The target is a copper amine oxidase-like N-terminal domain-containing protein from Fervidicola ferrireducens, and the sequence used may cover just one of its domains. The binder is an antibody Fv whose heavy chain (HC) and light chain (LC) meet the target at a site made mostly of strands.

Target sequence: MGSQSARVKGKNITLPVSPMIVNKRAMIPVRLAGEALGLDVKWDSKNRMLAVSRESVSAVLKLNSPFMVKSPGGWVDLGVGPALKGGILFVPANFFKEMGFNVRWDSKLKTIEIF

Starting design: VH: EVQLVESGGGLIQPGGSLRLSCAASGLTLKNYNMSWVRQAPGKGLEWVSVILPNGKTFYADSVKGRFTISRDNSKNTLYLQMNSLRAEDTAVYYCAREDYPYNSWGQGTLVTVSS VL: DIQMTQSPSSLSASVGDRVTITCQASQDIGGLYNWYQQKPGKAPKLLIYDRSNLQTGVPSRFSGSGSGTDFTFTISSLQPEDIATYYCQQIGLGTLTFGQGTRLEIK

Predicted starting complex, target first:
């Protein structure tokens, strides 16, 4: 019942845990989406820190904290923090806007598109 | 050209209150992370507080509960309300834009807390 | 919270010397690591942002490097106008921490 999908660079991704929306934010598996988008995703389980980078921008986040540090840039409040459910790391969809991607709701397909 | 101009410093007795202002030109304050940083005479830099574009705030432990950062978007002005002042709050107070590489600082305003 | 431990607290060097200042974070929590120069009576000036990026208008004799918990700031050939106090800074999630500073003097 909690399965939902997202399109990342035209590829469908099934969201493996429910609920998929937290505080009006769709939650996206960061490793699956990152692989499709060419992001480098590093998880430090000891410090509960997530580091995500691409050539033009990098970001650091902490589990269950809505704040990230982006370079170039600085502090950003995403509204909802990364979550770990069933061994899978999720980020809110607006995180991908901060990493330089377009994020759009497709009302016909009931999906989040990231491209 | 970005300019940040602090004002409102002065001499105050312990336990007193003071409000600092930072008037901005060349940037719209609400779009950026804005901070207060202080420097006691002959000492190093100490971060005090930050306000994010969405209005979220953070404080150093040394000032929590006593200081309040705020801004007035119509006046493009940042404030620091300082209550229950102590001798160790004596410092030059700078306002700064915490955006990298576009970091900007004001000239500072001196607050002296002495009986 | 993290602490940034800066070494040395002061140093004296001759014009033309290579100067190295180090900063150690108490934890590896990532974030931004910056270096500032502050001359007497002036606000701090950003020289290096995010470990190694030279700010526009800053002379190339200044450089930064490091990863994890250990960060280094270098002046390759010291000039008289480099007399200042230098600070490292870490910007973490909800916190901002400066090192205690290094006062640099010319012999």

The site comprises strand residues D44, M49, A51, V60, F67 to S71, W75 and D77, together with loop residues N47 and P72 to G74. Binder residues carry the prefix HC or LC, and target residues carry none. Numbering is sequential along each chain and follows no antibody scheme. All structures and outcomes come from computation, not experiment.

In the starting design, W75 lies against HC V50, HC L52, LC I91 and LC L96, and forms hydrogen bonds with HC N33 and LC G92. CDR-H2 covers F67 and D77, CDR-H3 meets the backbone of G73, and LC L93 spreads over a largely hydrophobic patch that includes M49, F67 and V69.

Round 1 introduces HC F58L + LC G92L, and the design ranks higher. The smaller HC L58 in CDR-H2 still rests on F67, while LC L92 in CDR-L3 keeps the backbone hydrogen bond that glycine makes to W75. HC L52 loses its contact with W75. These contacts do not explain the gain, and neither change can be credited alone. Both are carried forward.

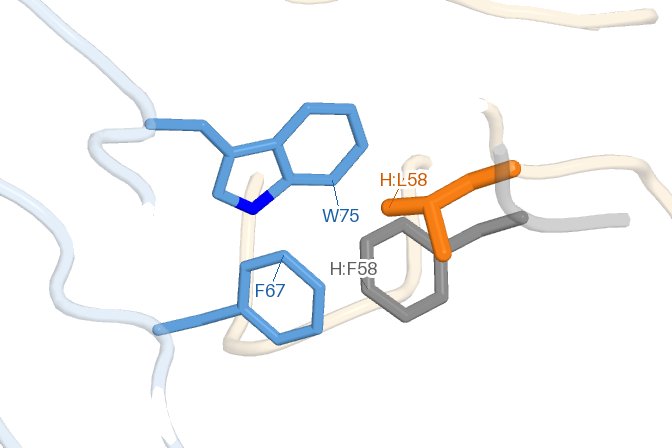
HC F58L is shown beside F67 and W75, with the old side chain in gray, the new one in orange and target residues in blue. Dashes in these pictures mark polar contacts in a single prediction; only those that persist from model to model count as bonds in the text.

In round 2, HC Y100E is computed to be strongly unfavorable. HC Y100 in CDR-H3 shares a backbone-to-backbone hydrogen bond with G73, whereas the glutamate variant cannot be placed reliably on the target. A negative charge may be poorly accommodated at this spot, but there is no trustworthy geometry to confirm it. Tyrosine stays.

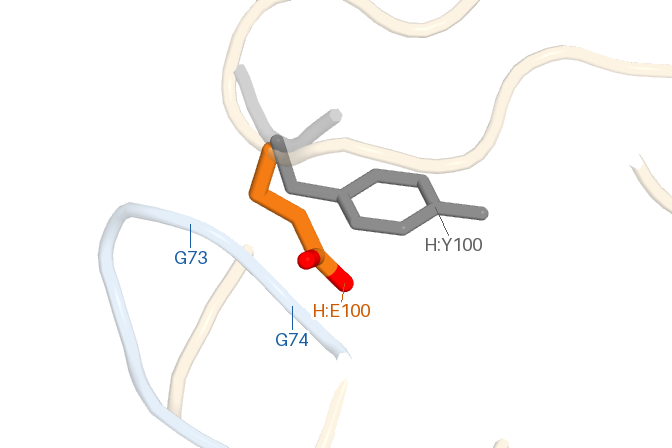
HC Y100E is shown with G73 and G74 of the target.

With LC I91R in round 3, the modelled interface improves. Isoleucine at this CDR-L3 position offers only nonpolar contact with W75. Arginine hydrogen-bonds to the backbone of K70 and G73, and its own backbone takes over the bond to W75 from LC L92. Its long side chain ends in several hydrogen-bond donors, which probably suits the exposed carbonyls around the target's loop.

Nearby, HC N33 and HC L52 gain packing against W75 as HC W47 loses it, LC L93 leaves M49, and LC D28 comes close to the like-charged D44. LC I91R joins the best design so far.

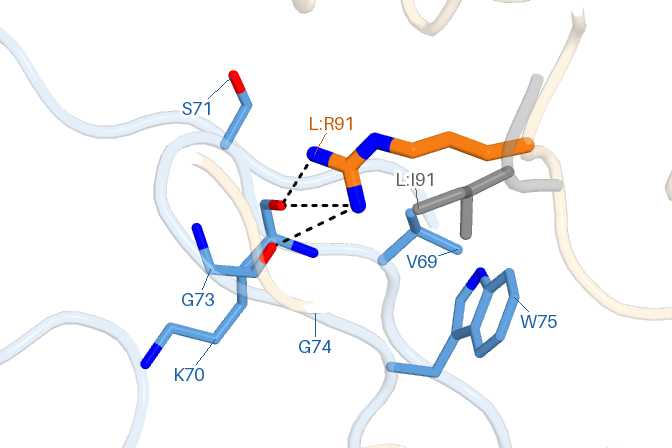
LC I91R is shown with V69, K70, S71, G73, G74 and W75.

Round 4 tests HC N33D + HC E98L, and predicted affinity is much lower. HC D33 in CDR-H1 preserves the hydrogen bond to the W75 backbone but no longer packs against that residue. HC E98 only grazes G74 and W75, and leucine there finds no lasting contact. A carboxylate beside the enclosed tryptophan may be costly, although the two effects are not separated. Neither change is kept.

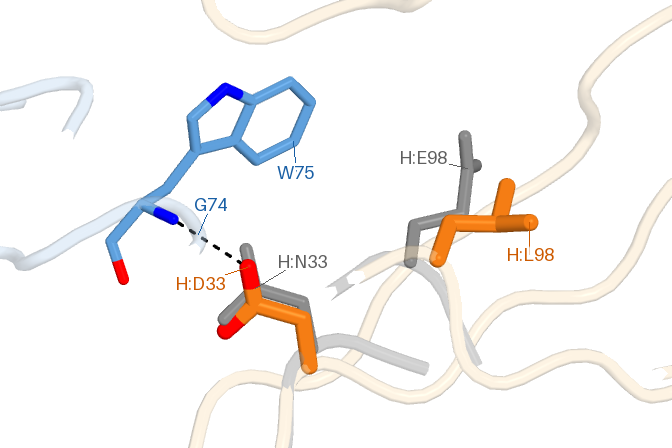
HC N33D + HC E98L is shown near G74 and W75.

LC D28S + LC L93F, in round 5, leaves the ranking about the same. Serine removes the negative charge near D44 and touches N47. Phenylalanine gives up the leucine's contacts with F67 and W75 and merely brushes V69. Relief of repulsion may offset the lost packing, or both changes may matter little. The pair is not adopted.

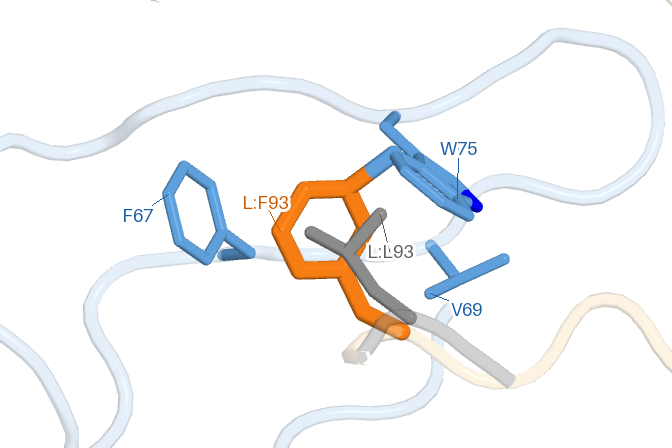
LC L93F is shown with F67, V69 and W75.

The modelled interaction gets weaker with HC D99L in round 6. Leucine lies against G73 just as aspartate does, but LC R91 loses its backbone bond to W75 and LC L92 loses contact with V60. A polar or acidic residue in this part of CDR-H3 may help seat the neighboring light-chain loop. Aspartate is retained.

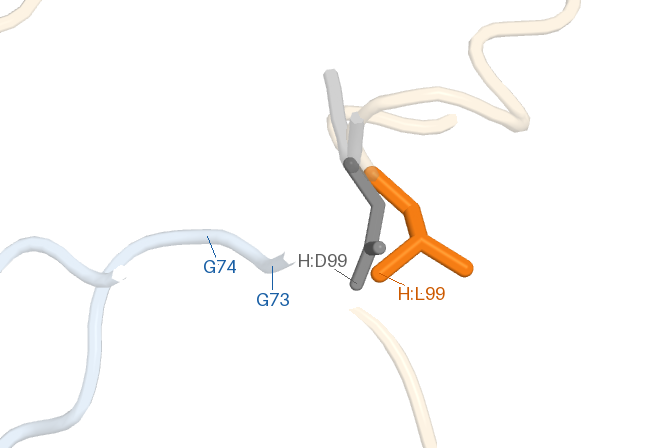
HC D99L is shown next to G73 and G74.

Round 7 combines HC N54D + LC L32V, which ranks far lower. HC N54 hydrogen-bonds to D77, whereas aspartate makes no stable contact, plausibly because the two carboxylates repel. LC V32 retains the leucine's contacts with V60 and V69. HC K56 gains a salt bridge to D77 and LC Q27 a hydrogen bond to K62, but HC L52 and HC K56 both leave F67, and LC R91 loses its backbone bond to W75. The contacts suggest the heavy-chain change as the cause without isolating it, and both are dropped.

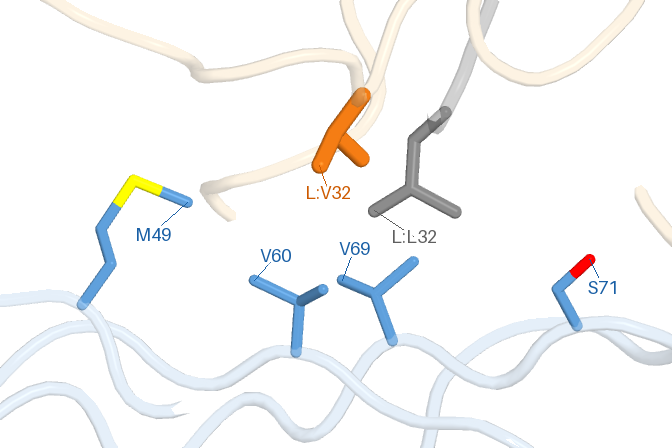
LC L32V is shown among M49, V60, V69 and S71.

In round 8, LC R91K + LC L93P makes the modelled interface deteriorate. Lysine keeps the positive charge but rests on V69 without any of the arginine's hydrogen bonds, which suggests that charge alone is insufficient. Proline keeps F67 and exchanges W75 for V60, L61 and V69. HC W47 returns to W75, and LC L92 regains its backbone bond to that residue while leaving V60. The round 3 design remains the best so far.

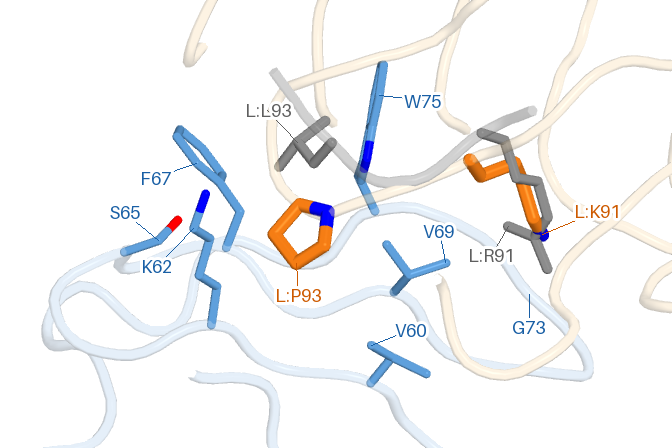
LC R91K + LC L93P is shown with V60, K62, S65, F67, V69, G73 and W75.

Round 9 makes LC G30Y + LC L93P, and predicted affinity is higher. In CDR-L1, glycine scarcely reaches M49 and V60, while tyrosine lies against both and against D44, to which it also hydrogen-bonds. An aromatic ring tipped with a hydroxyl is a plausible match for a hydrophobic patch with an acidic edge.

LC P93 holds the leucine's contacts with F67 and W75 and adds M68 and V69, and HC W47 again meets W75. Proline is also present in the lower-ranked pair of round 8, so its partner change appears to matter, and its own contribution is unresolved. Both changes enter the best design so far.

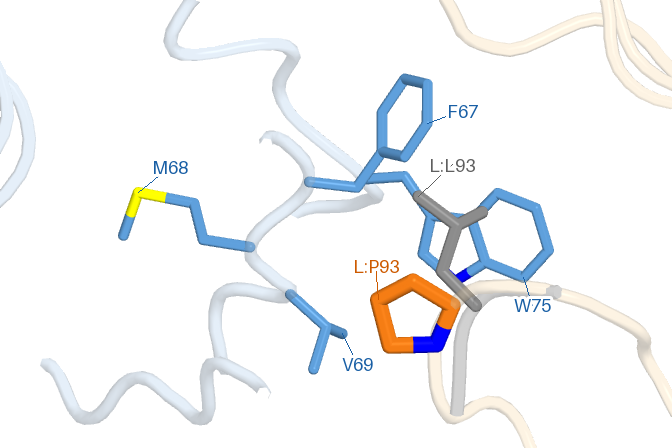
LC L93P is shown with F67, M68, V69 and W75.

HC L52W + LC R91Q, in round 10, is computed to be highly unfavorable. Tryptophan keeps the leucine's contacts with F67 and D77, adds packing against W75 and bonds to its backbone, while HC K56 forms a salt bridge with D77. Glutamine, like lysine, settles on V69 and loses the bonds to K70, G73 and W75. HC N33, HC D99 and LC L92 also lose packing. The loss of arginine is a likely cause, although the bulk of tryptophan may contribute. The pair is discarded.

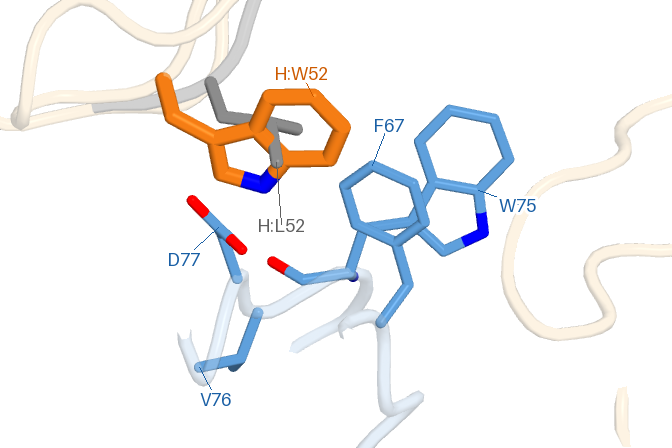
HC L52W is shown beside F67, W75, V76 and D77.

Round 11 tries HC E98G, with essentially no change in predicted affinity. Glutamate has only marginal contact with G74, glycine is similarly marginal at G73 and G74, and HC N33 picks up contact with G74. The acidic side chain thus seems dispensable, and its absence alone is unlikely to explain round 4. The change is not carried forward.

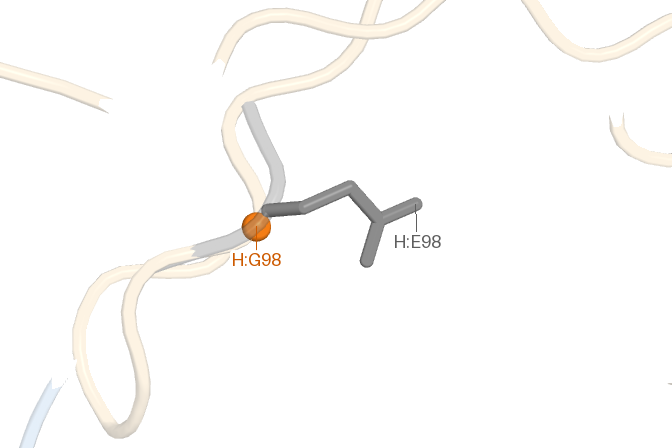
HC E98G is shown with no target residue near enough to be drawn.

With HC L58H + LC P93N in round 12, the design ranks lower. Histidine keeps F67 and also reaches W75, but asparagine gives up the proline's packing across F67, M68, V69 and W75, leaving a faint touch on W75. HC W47 and HC V50 also lose W75, and LC Q27 loses N47. A small polar amide probably covers this hydrophobic stretch poorly, though histidine may share responsibility. Neither change is retained.

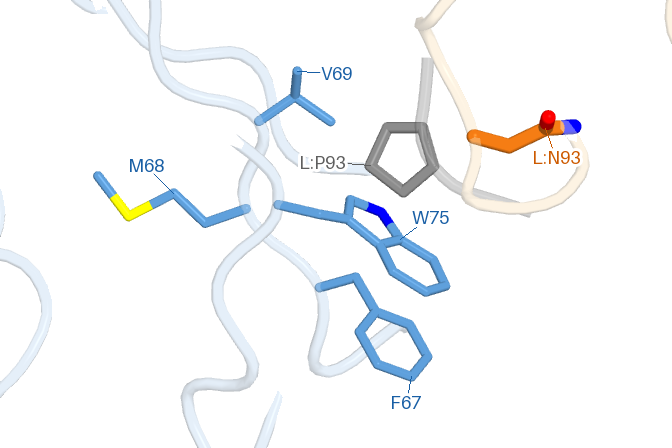
LC P93N is shown with F67, M68, V69 and W75.

In round 13, HC Y100I is computed to be about neutral. The backbone-to-backbone bond with G73 survives, although HC D99 loses its contact with that glycine. Read alongside round 2, this suggests that the aromatic ring is unnecessary and that the position accepts a hydrophobic substitute far more readily than an acidic one. The best design so far keeps tyrosine.

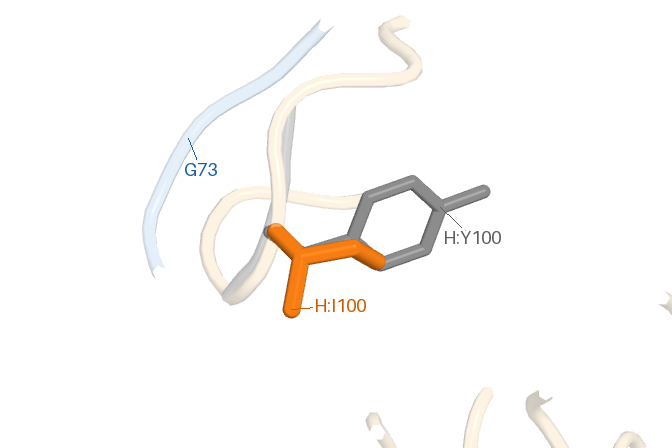
HC Y100I is shown next to G73.

Round 14 pairs HC K56R + HC Y100I, and the ranking holds roughly level. Arginine preserves the lysine's packing against F67 and D77 and adds a salt bridge to D77, while isoleucine behaves as it does alone. The salt bridge brings no evident benefit, perhaps because pairing the charges only repays the cost of taking them from water. Neither change is adopted.

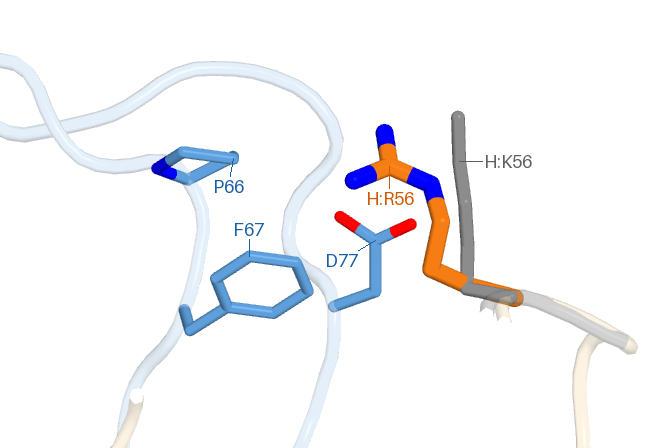
HC K56R is shown with P66, F67 and D77.

LC L92E + LC P93Y, in round 15, makes the modelled interaction weaker. LC L92 sits against M49 and V60, which glutamate hardly contacts. Tyrosine leaves the patch covered by proline for K62 and S65, hydrogen-bonding to the latter, and HC W47 loses W75. The new polar contact apparently fails to make up for the hydrophobic packing lost at both positions, and the pair is set aside.

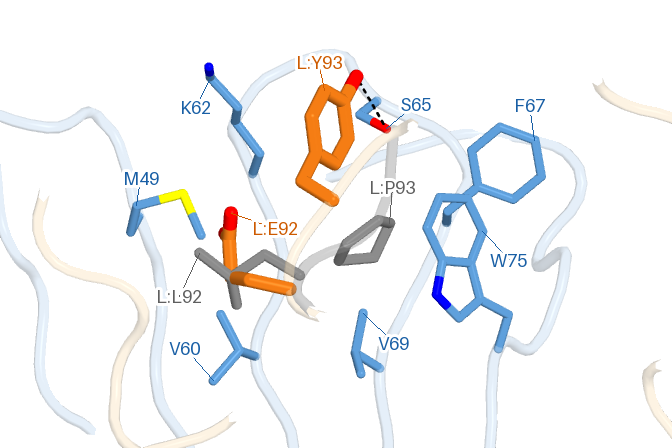
LC L92E + LC P93Y is shown with M49, V60, K62, S65, F67, V69 and W75.

Predicted affinity is about unchanged by LC S52T + LC L96I in round 16. Neither serine nor threonine at LC 52 in CDR-L2 engages the target consistently, and LC I96 lies against W75 as leucine does. Both changes conserve the side chain's character, which fits the outcome. Neither is taken forward.

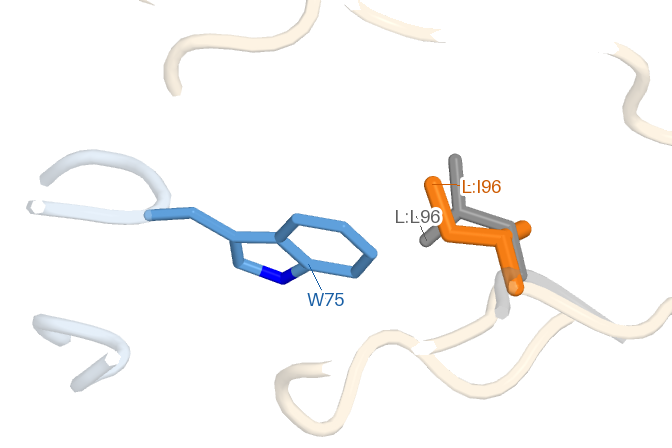
LC L96I is shown beside W75.

Round 17 applies HC D99E + LC L96I, which ranks about level with the best design so far. The longer glutamate trades packing against G73 for a hydrogen bond to the G74 backbone, and isoleucine again maintains contact with W75. The contrast with leucine in round 6 supports a preference for an acidic, or at least polar, residue at HC 99. The changes are not kept.

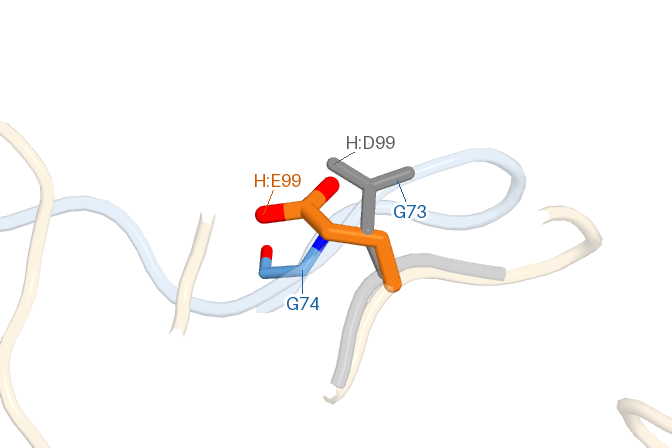
HC D99E is shown with G73 and G74.

In round 18, LC T95S leaves the modelled interface about as favorable as before. Both side chains only skim W75, so the threonine's methyl group seems to contribute little. HC N33 gains a contact with G74 without evident benefit, and threonine stays.

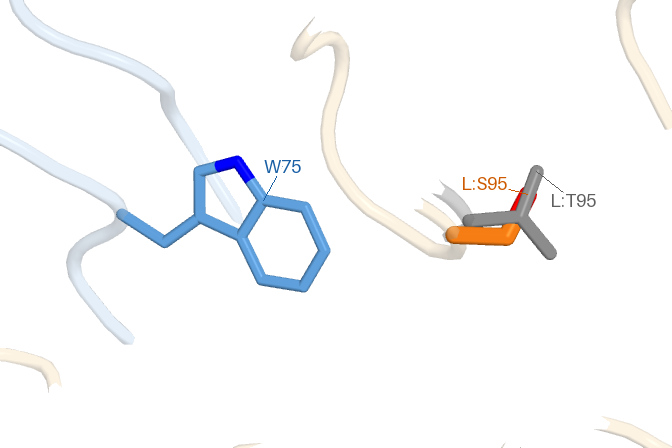
LC T95S is shown near W75.

The best design overall is that of round 9, which carries HC F58L + LC G30Y + LC I91R + LC G92L + LC L93P. It ranks far higher than the starting design, and its interface is predicted with confidence.

Final design: VH: EVQLVESGGGLIQPGGSLRLSCAASGLTLKNYNMSWVRQAPGKGLEWVSVILPNGKTLYADSVKGRFTISRDNSKNTLYLQMNSLRAEDTAVYYCAREDYPYNSWGQGTLVTVSS VL: DIQMTQSPSSLSASVGDRVTITCQASQDIYGLYNWYQQKPGKAPKLLIYDRSNLQTGVPSRFSGSGSGTDFTFTISSLQPEDIATYYCQQRLPGTLTFGQGTRLEIK

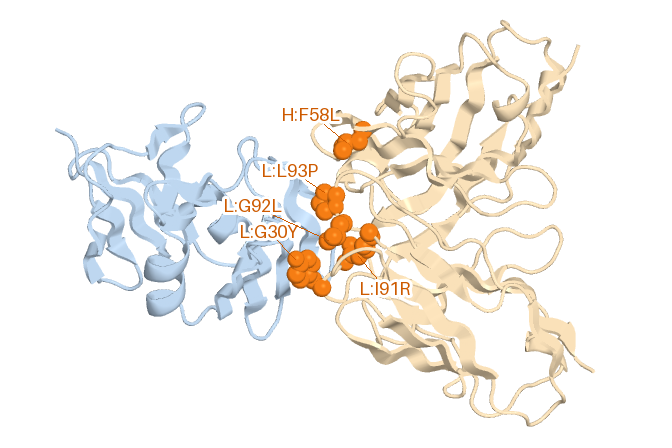
The whole final complex is shown with the target in pale blue, the binder in pale orange and the side chains that differ from the start as orange spheres.

The predictions favor a binder that surrounds W75 with mostly nonpolar side chains and hydrogen-bonds to the target backbone from K70 to W75. HC W47, HC V50, LC P93 and LC L96 supply the packing, while HC N33, the backbone of HC Y100 and LC R91 supply the bonds, with LC D50 also bonding to S71. Arginine at LC 91 has the clearest support, as the only change shown to be favorable on its own. On the adjoining strands, the favored combination is tyrosine at LC 30, spanning D44, M49 and V60, with leucine at LC 92, proline at LC 93 and leucine at HC 58, although each arrives as part of a pair. HC 99 appears to prefer an acidic side chain, and HC 100 accepts tyrosine or isoleucine.

The predictions disfavor glutamate at HC 100 and leucine at HC 99. On the less direct evidence of paired changes, they also argue against turning the neutral amides at HC 33 and HC 54 into acids, replacing LC R91 with lysine or glutamine, and placing charged or polar side chains at LC 92 and LC 93, where the target presents a hydrophobic surface.